The target is a CopG family transcriptional regulator from Bacteroidota: MEKLRITGILIKDRIKEAGRTQKVLSEYGHIIRSRMGYHEVSEEICSRVGTIVLTLGGKIEEQDKMMQELQNIGGIEVKEMVFEL

The starting antibody Fv, numbered sequentially along its heavy chain (HC) and light chain (LC), is: VH: QVQLVQSGAEVKKPGASVKVSCKASGYTFTEHKISWVRQAPGQGIEWMGWIFPKRDSTNYAQKVQGRVTMTTDRSTSTAYMDLRSLRSDDTAVYYCARIAIIGGDESDDDVVKGVWGQGTTVTVSS VL: DVVMTQSPLSLPVTLGQPASISCRSSQSLVGIFFPIGLNWFQQRPGQSPRRLIYKVSNRVSGVPDRFSGSGSGTDFTLKISRVEAEDVGFYYCMQEDFVMDTFGGGTKVEIK

Backbone model:
């Protein structure tokens, strides 16, 4: 039975927290199947909040370890959705 | 000083394999990706993949997926690129490089400039 | 995967004149990763490449200020404000993220 895991990362201050987040993601690049990033930019606000959405593959143990390392970073929130295929 | 030193030139026949070594020095080997690229004669630079020694994690370019294996030996701080089932269009200069900016320390001059091996010429001819 | 397309493939220039090299990505780079991992490399004849620009517009220490990078989304540019003889060689853009790297096809700069 195959599962689709989607991980959302909210970075509260992407200017301050991007480096640590990027370092973890780079160490686990082999399990990241797709990635998308977003931050809001408007006339009034250049938002420092950013969002990254990932789909994961590879060994479940590796996915869980990446999630744990991300959760240890202050200033970000990490959530996931799991679908049965 | 951060340095990447590659093994010498290789001449191979189609169907053979080649394994290029890349000896790293001057930094903590496990903390940085090693990228492998190649440049065919008169052609541009083509990314082949990277290995992150900390977890021995790899990603390979689709064009070489299934034919390439990248490994490391942490006791010698050496990265290896093994390319199998060689074809004439695999003739190229192969480089190892420490060039990732994303996820790196931008205050480190060697990260920002990047570090390249000297290149290893692999010639595949019948 | 992201494809990087460079133009022109060959750029003959007159000494002292400006030069401009374009790099276009097949997908918008805004939104994958911020700051954008878009690099420019120079490869002089017989040498390994060296980085000129990282993250779209940041000049590497020791690179002359006649080199500048700009762009966003899918369109990126390397400019040389006044070409010098030492600028002859090949130029490559490279997109990176935490998964993979993608090089453009290269641009040969030569003095006419």
């Amino acid at each position: 039975m195959e599962k689709l895991r989607i991980t959302g990362i909210l970075i509260k201050d992407r200017i301050k927290e991007a480096g640590r987040t990027q370092k973890v993601l780079s160490e686990y690049g082999h399990i990241i199947r797709s990635r998308m990033g977003y931050h809001e930019v408007s006339e009034e606000i250049c938002s420092r909040v950013g969002t990254i959405v990932l789909t994961l593959g590879g060994k479940i143990e590796e996915q869980d370890k990446m999630m744990q390392e991300l959760q240890n970073i202050g200033g970000i929130e990490v959530k996931e959705m799991v679908f049965e295929l | 000083q951060v340095q990447l030193v590659q093994s010498g030139a290789e001449v191979k026949k189609p169907g053979a394999s080649v394994k290029v070594s890349c000896k790293a020095s001057g930094y903590t080997f496990t903390e940085h990706k090693i990228s492998w690229v190649r440049q065919a004669p008169g052609q541009g630079i083509e990314w082949m993949g990277w290995i992150f020694p900390k977890r021995d994690s790899t990603n390979y370019a689709q064009k070489v997926q299934g034919r390439v294996t990248m490994t490391t030996d942490r006791s010698t701080s050496t990265a290896y690129m093994d390319l199998r089932s060689l074809r004439s269009d695999d003739t190229a200069v192969y480089y190892c490089a420490r060039i990732a900016i994303i996820g790196g320390d931008e205050s480190d001059d060697d990260v920002v400039k990047g570090v390249w091996g000297q290149g290893t010429t692999v010639t595949v001819s019948s | 995967d992201v494809v990087m397309t460079q133009s022109p493939l060959s750029l003959p220039v007159t000494l002292g004149q400006p030069a401009s090299i374009s790099c276009r990505s097949s997908q918008s780079l805004v939104g994958i990763f911020f700051p954008i991992g878009l690099n420019w490399f120079q490869q002089r004849p017989g040498q390994s490449p060296r980085r000129l620009i990282y993250k779209v517009s940041n000049r590497v220490s020791g690179v002359p200020d006649r080199f500048s990078g700009s762009g966003s989304g899918t369109d990126f540019t390397l400019k040389i404000s006044r070409v010098e003889a030492e600028d002859v060689g090949f130029y490559y853009c490279m997109q990176e993220d935490f998964v993979m790297d993608t090089f453009g096809g290269g641009t040969k700069v030569e003095i006419k």

All structures and binding effects here are computed predictions, not measurements.

Round 1 sets the LC D101Y variant against the starting design, and its predicted binding is superior. Neither side chain at this CDR-L3 position holds a steady target contact, so the benefit is probably indirect. Elsewhere, LC F34 gains contact with target A18 and I52, and HC R55 no longer sits near the like-charged target K65. The variant becomes the current lead.

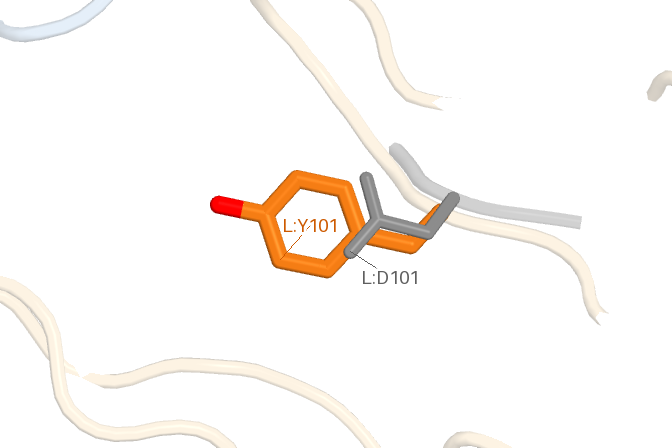
LC D101Y, with the old side chain gray and the new one orange; target residues, blue in close-ups, are too distant to appear. The close-ups each come from a single predicted structure, whose polar contacts are dashed; the text follows the consensus of the predictions, so the two can differ.

In round 2, what HC R55H + HC S57G + LC V30L produces is tighter predicted binding. In CDR-H2, HC R55 forms salt bridges to target E27 and E69 and a hydrogen bond to target Y28. Histidine instead bonds to the E27 backbone and rests against target H30, which HC 57, now without a side chain, only grazes. HC N59 gains a hydrogen bond to the target G29 backbone, and LC L30 brushes target R35 and G37. Glycine may make room for this arrangement, though no edit can be credited alone. All three carry forward into the current lead.

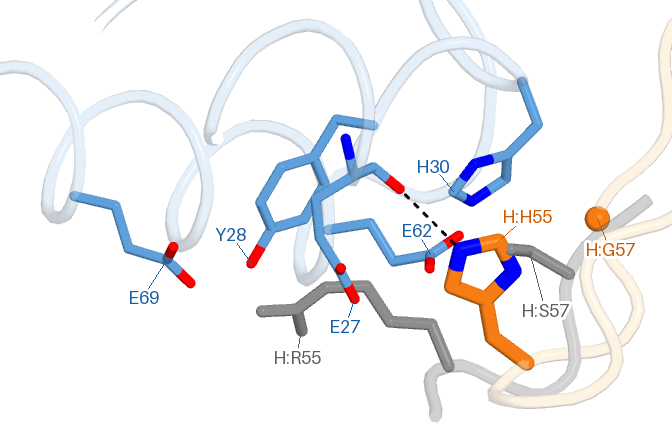
HC R55H + HC S57G beside target E27, Y28, H30, E62 and E69.

Compared with the current lead, the round 3 binder carrying HC K33T shows a loss of predicted affinity. The CDR-H1 lysine hydrogen-bonds to the backbone of target S26. Threonine makes no lasting contact, probably because it is too short to reach.

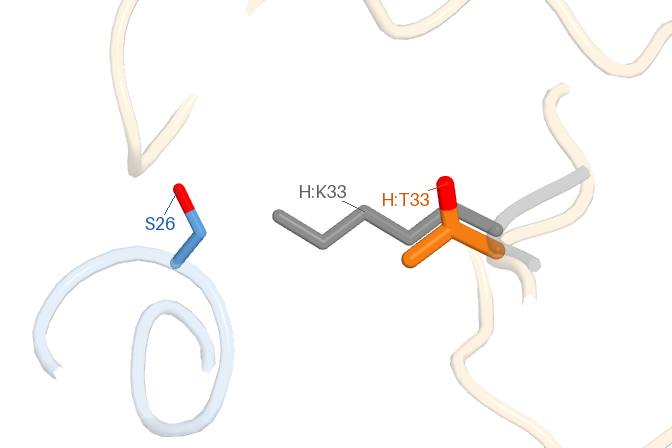
HC K33T beside target S26.

Round 4, HC G103R + LC F34W + LC D97Q: predicted binding deteriorates sharply. In the current lead, HC G103 in CDR-H3 skims target Q22, K23 and S26, LC F34 skims target R14, A18 and Q22, and LC D97 forms a salt bridge with target R35. The variant cannot be placed reliably, so crowding and a lost charge pair are only possible explanations.

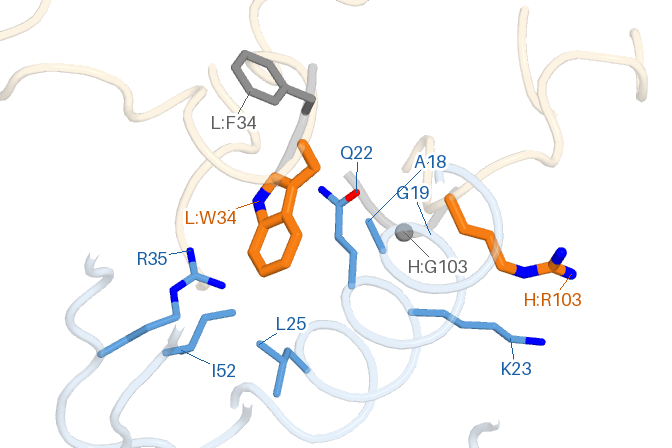
LC F34W + HC G103R with target A18, G19, Q22, K23, L25, R35 and I52.

Round 5 sets HC F52L against the current lead, and predicted binding is about the same. Leucine lies against target E27 as the CDR-H2 phenylalanine does, suggesting that a ring is not essential, though LC F33 loses touch with target I52. The edit is not kept.

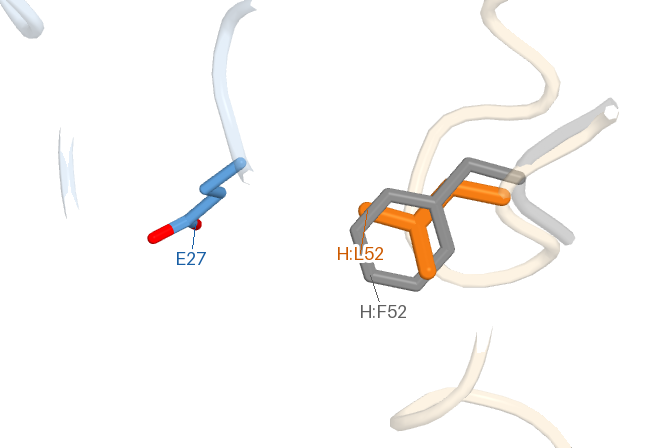
HC F52L beside target E27.

What HC N59Y produces in round 6 is essentially unaltered predicted binding. The CDR-H2 hydrogen bond to the target G29 backbone gives way to glancing contacts with target G29, I32 and R35. LC D97 settles against target R35, while HC I102 loses its backbone bond to target S26. These shifts may offset each other, and the current lead stands.

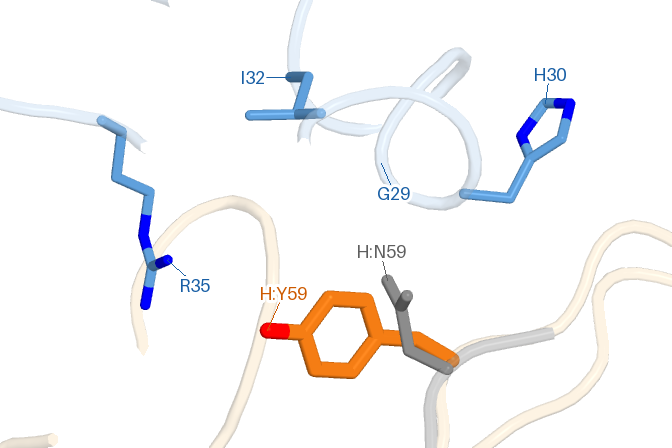
HC N59Y with target G29, H30, I32 and R35.

Relative to the current lead, the round 7 binder carrying LC F98H shows a large loss of predicted affinity. The CDR-L3 phenylalanine nestles among target L25, S26, I32, R35 and L54, and histidine holds none of these contacts. The largely hydrophobic patch probably suits a smaller, polar ring poorly.

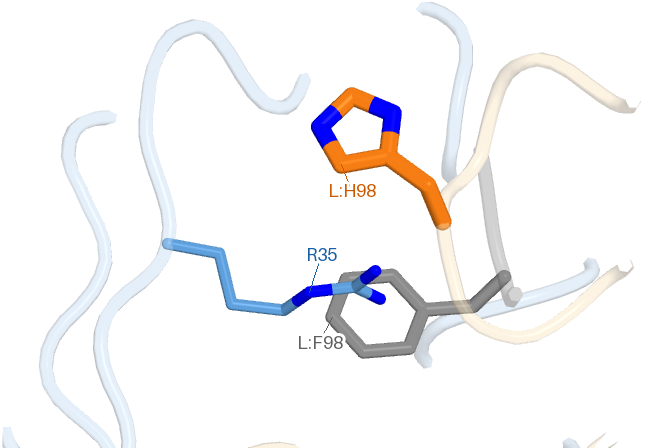
LC F98H near target R35, with the old binder laid onto the new pose.

Round 8 weighs LC F33N against the current lead, and modelled binding is comparable. The CDR-L1 phenylalanine covers target I11 and I52, whereas asparagine meets target Q22, to which the LC I32 backbone now hydrogen-bonds. Polar contact may compensate for the lost hydrophobic one. The edit is not adopted.

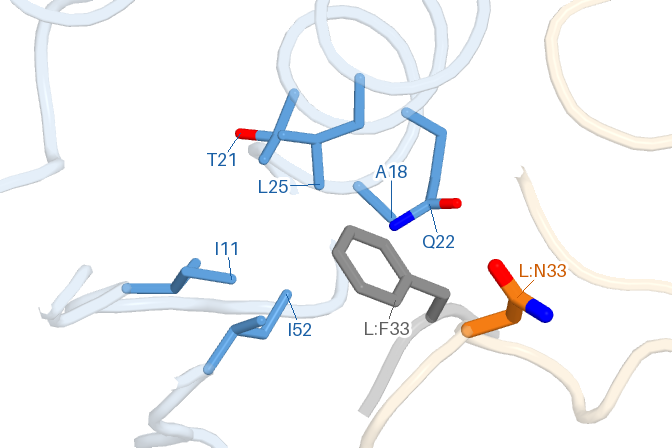
LC F33N with target I11, A18, T21, Q22, L25 and I52.

In round 9, what LC F34Y yields is much the same computed binding. Faint contacts with target R14, A18 and Q22 are exchanged for packing against target I15. This loosely engaged CDR-L1 position seems to tolerate a hydroxyl, and the current lead is unchanged.

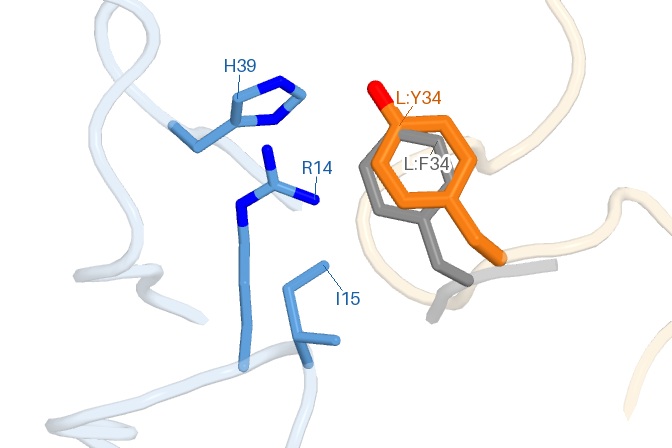
LC F34Y with target R14, I15 and H39.

Round 10, HC F52I: predicted binding falls below that of the current lead. Isoleucine still lies against target E27, and HC K33 gains packing with target S26, so the contacts do not explain the loss. Since leucine is tolerated, branching close to the backbone may be the difficulty.

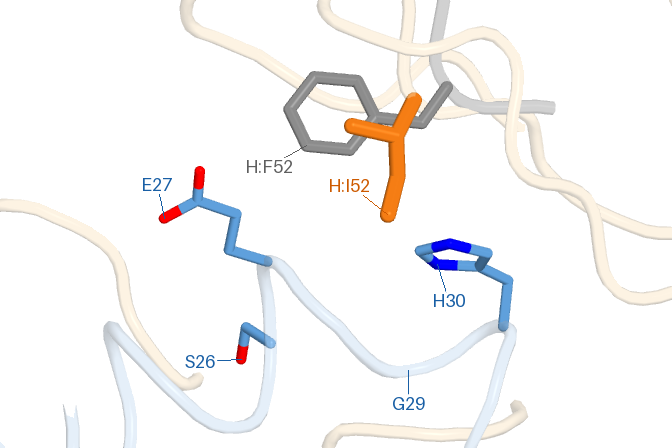
HC F52I with target S26, E27, G29 and H30.

Compared with the current lead, the round 11 binder carrying HC N59Q + LC F34W + LC V99W shows a steep drop in predicted affinity. HC Q59 lacks the bond to the target G29 backbone, and LC W34 only brushes target R14. LC W99 keeps valine's contacts with target I32 and R35 and adds G29, but its neighbour LC F98 trades target I32 and L54 for Q22. Bulk at LC 99 may dislodge that phenylalanine, though the edit is not tested alone.

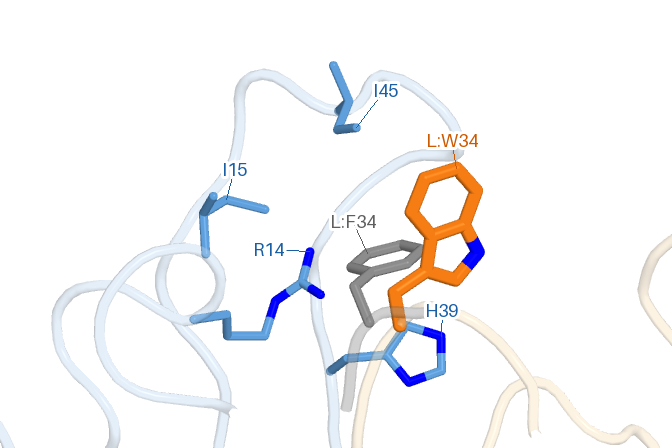
LC F34W with target R14, I15, H39 and I45.

Round 12, HC F52I + LC F34Y + LC F98H: modelled binding worsens greatly. No dependable pose emerges, so the new contacts are unknown. The result agrees with the separate losses from HC F52I, beside target E27, and LC F98H, at the hydrophobic patch.

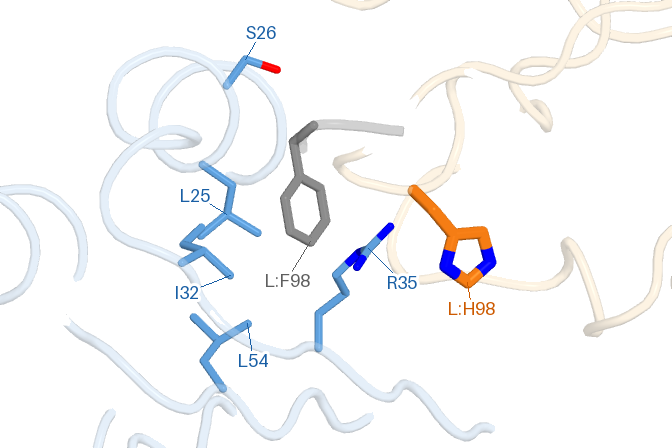
LC F98H with target L25, S26, I32, R35 and L54, the variant laid onto the earlier design's pose.

Round 13 sets HC K54R + LC L30V + LC D97T against the current lead, and predicted binding is far inferior. HC R54 keeps the lysine's salt bridge to target E27 but approaches the positive target K23. LC V30 loses its light touch on target R35 and G37, and LC T97 loses the salt bridge to R35. LC F98 also slips off target I32 and L54. Poorer charge matching and packing may both contribute.

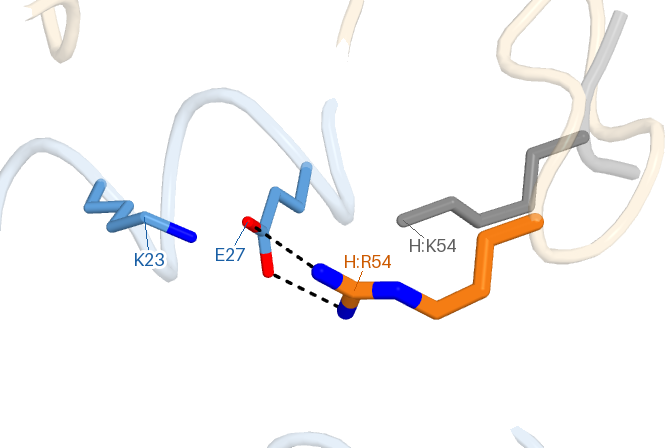
HC K54R with target K23 and E27.

What HC N59R produces in round 14 is little change in predicted binding. Arginine retains the bond to the target G29 backbone and adds one to that of target I32, but brings its charge near target R35. Repulsion may cancel the gain, and the current lead keeps asparagine.

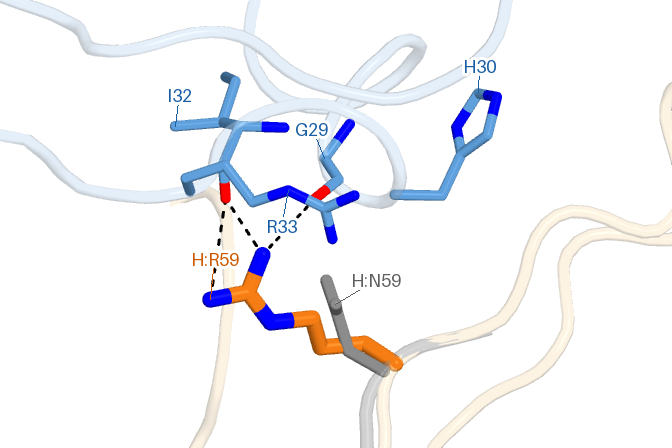
HC N59R with target G29, H30, I32 and R33.

Next to the current lead, the round 15 binder carrying HC F52H + LC F34D + LC F98K shows a large loss of computed affinity. HC H52 stays against target E27, and salt bridges form from LC D34 to target R14 and from HC K54 to target E69. However, LC K98 has no hold on the hydrophobic patch, LC D97 loses its salt bridge, and HC N59 and HC I102 lose their hydrogen bonds. The new charge pairs apparently cannot make up for this.

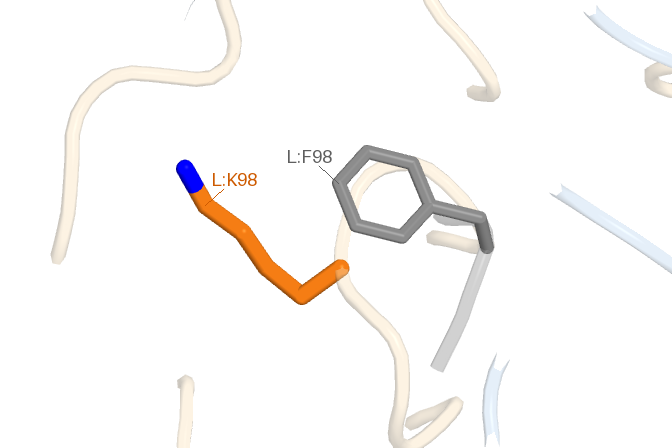
LC F98K, with the old binder laid onto the new pose and no target residue near enough to draw.

Round 16, HC G57N + LC F34L + LC F98P: predicted binding deteriorates badly. LC L34 keeps the same faint contacts, while LC P98 retains only target L25 and S26. HC N57 hydrogen-bonds to target H30 and the E27 backbone, but HC H55 loses its grip on both, and HC N59 loses its bond to target G29. Either CDR-H2 or CDR-L3 could account for the decline.

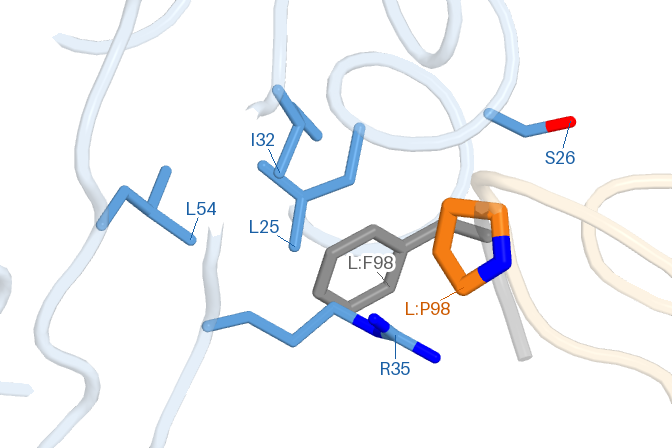
LC F98P with target L25, S26, I32, R35 and L54.

Round 17 compares HC G57Q with the current lead, and its modelled binding is far inferior. Glutamine rests on target H30, which glycine only grazes. HC H55 again parts from target E27 and H30, and HC N59 loses its bond to target G29. A side chain here seems to displace more useful contacts, or to disfavor a loop shape that glycine allows.

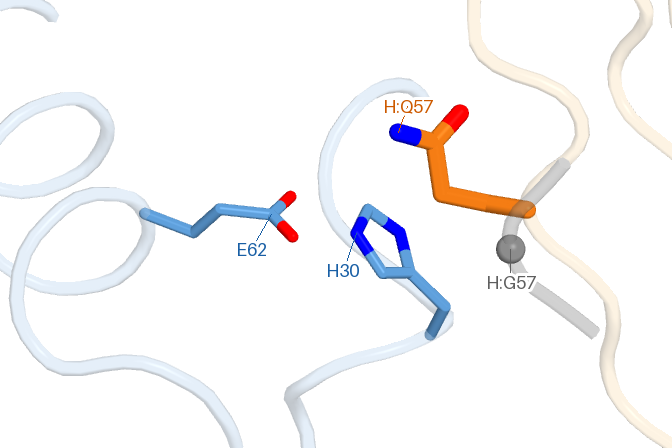
HC G57Q with target H30 and E62.

In round 18, what HC D56G + HC G57S + LC F33L produces is much weaker predicted binding. HC 56 has no steady target contact either way, and LC 33 shifts from target I11 and I52 to G50 and I52. HC S57 meets target H30 while HC H55 loses it, echoing the other HC 57 variants, although the accompanying edits may contribute.

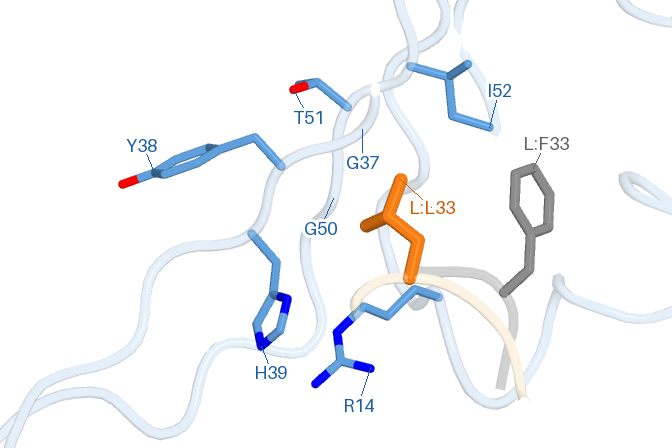
LC F33L with target R14, G37, Y38, H39, G50, T51 and I52.

The best design overall is the lead from round 2, carrying HC R55H + HC S57G + LC V30L + LC D101Y. It is predicted to bind far better than the start, with moderate confidence in its modelled interface. Its sequence is: VH: QVQLVQSGAEVKKPGASVKVSCKASGYTFTEHKISWVRQAPGQGIEWMGWIFPKHDGTNYAQKVQGRVTMTTDRSTSTAYMDLRSLRSDDTAVYYCARIAIIGGDESDDDVVKGVWGQGTTVTVSS VL: DVVMTQSPLSLPVTLGQPASISCRSSQSLLGIFFPIGLNWFQQRPGQSPRRLIYKVSNRVSGVPDRFSGSGSGTDFTLKISRVEAEDVGFYYCMQEDFVMYTFGGGTKVEIK

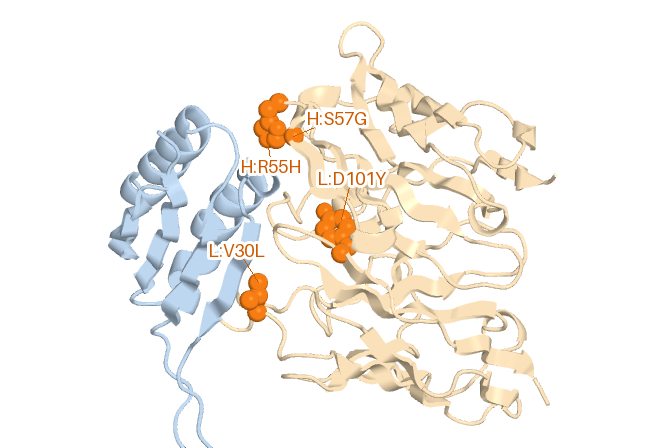
The whole final complex, with the target pale blue, the binder pale orange and side chains that differ from the start as orange spheres.

On the light chain, the predictions favor phenylalanine at LC 98 against target L25, I32 and L54, flanked by an acidic LC D97 for target R35 and a compact LC V99. Support for those flanking choices comes only from combined edits. LC I32 supplies hydrophobic contact with target G37, Y38, H39 and I52, and tyrosine is preferred to aspartate at LC 101 despite making no steady contact.

On the heavy chain, they favor a long hydrogen-bond donor, HC K33, for the target S26 backbone, and phenylalanine or leucine at HC 52 beside target E27. HC K54 pairs with that glutamate, and glycine at HC 57 appears to leave target H30 free for HC H55. HC 59, LC 33 and LC 34 accept the single edits tried, without predicted gain. The changes to avoid are polar or charged residues at LC 98, a side chain at HC 57, threonine at HC 33 and isoleucine at HC 52.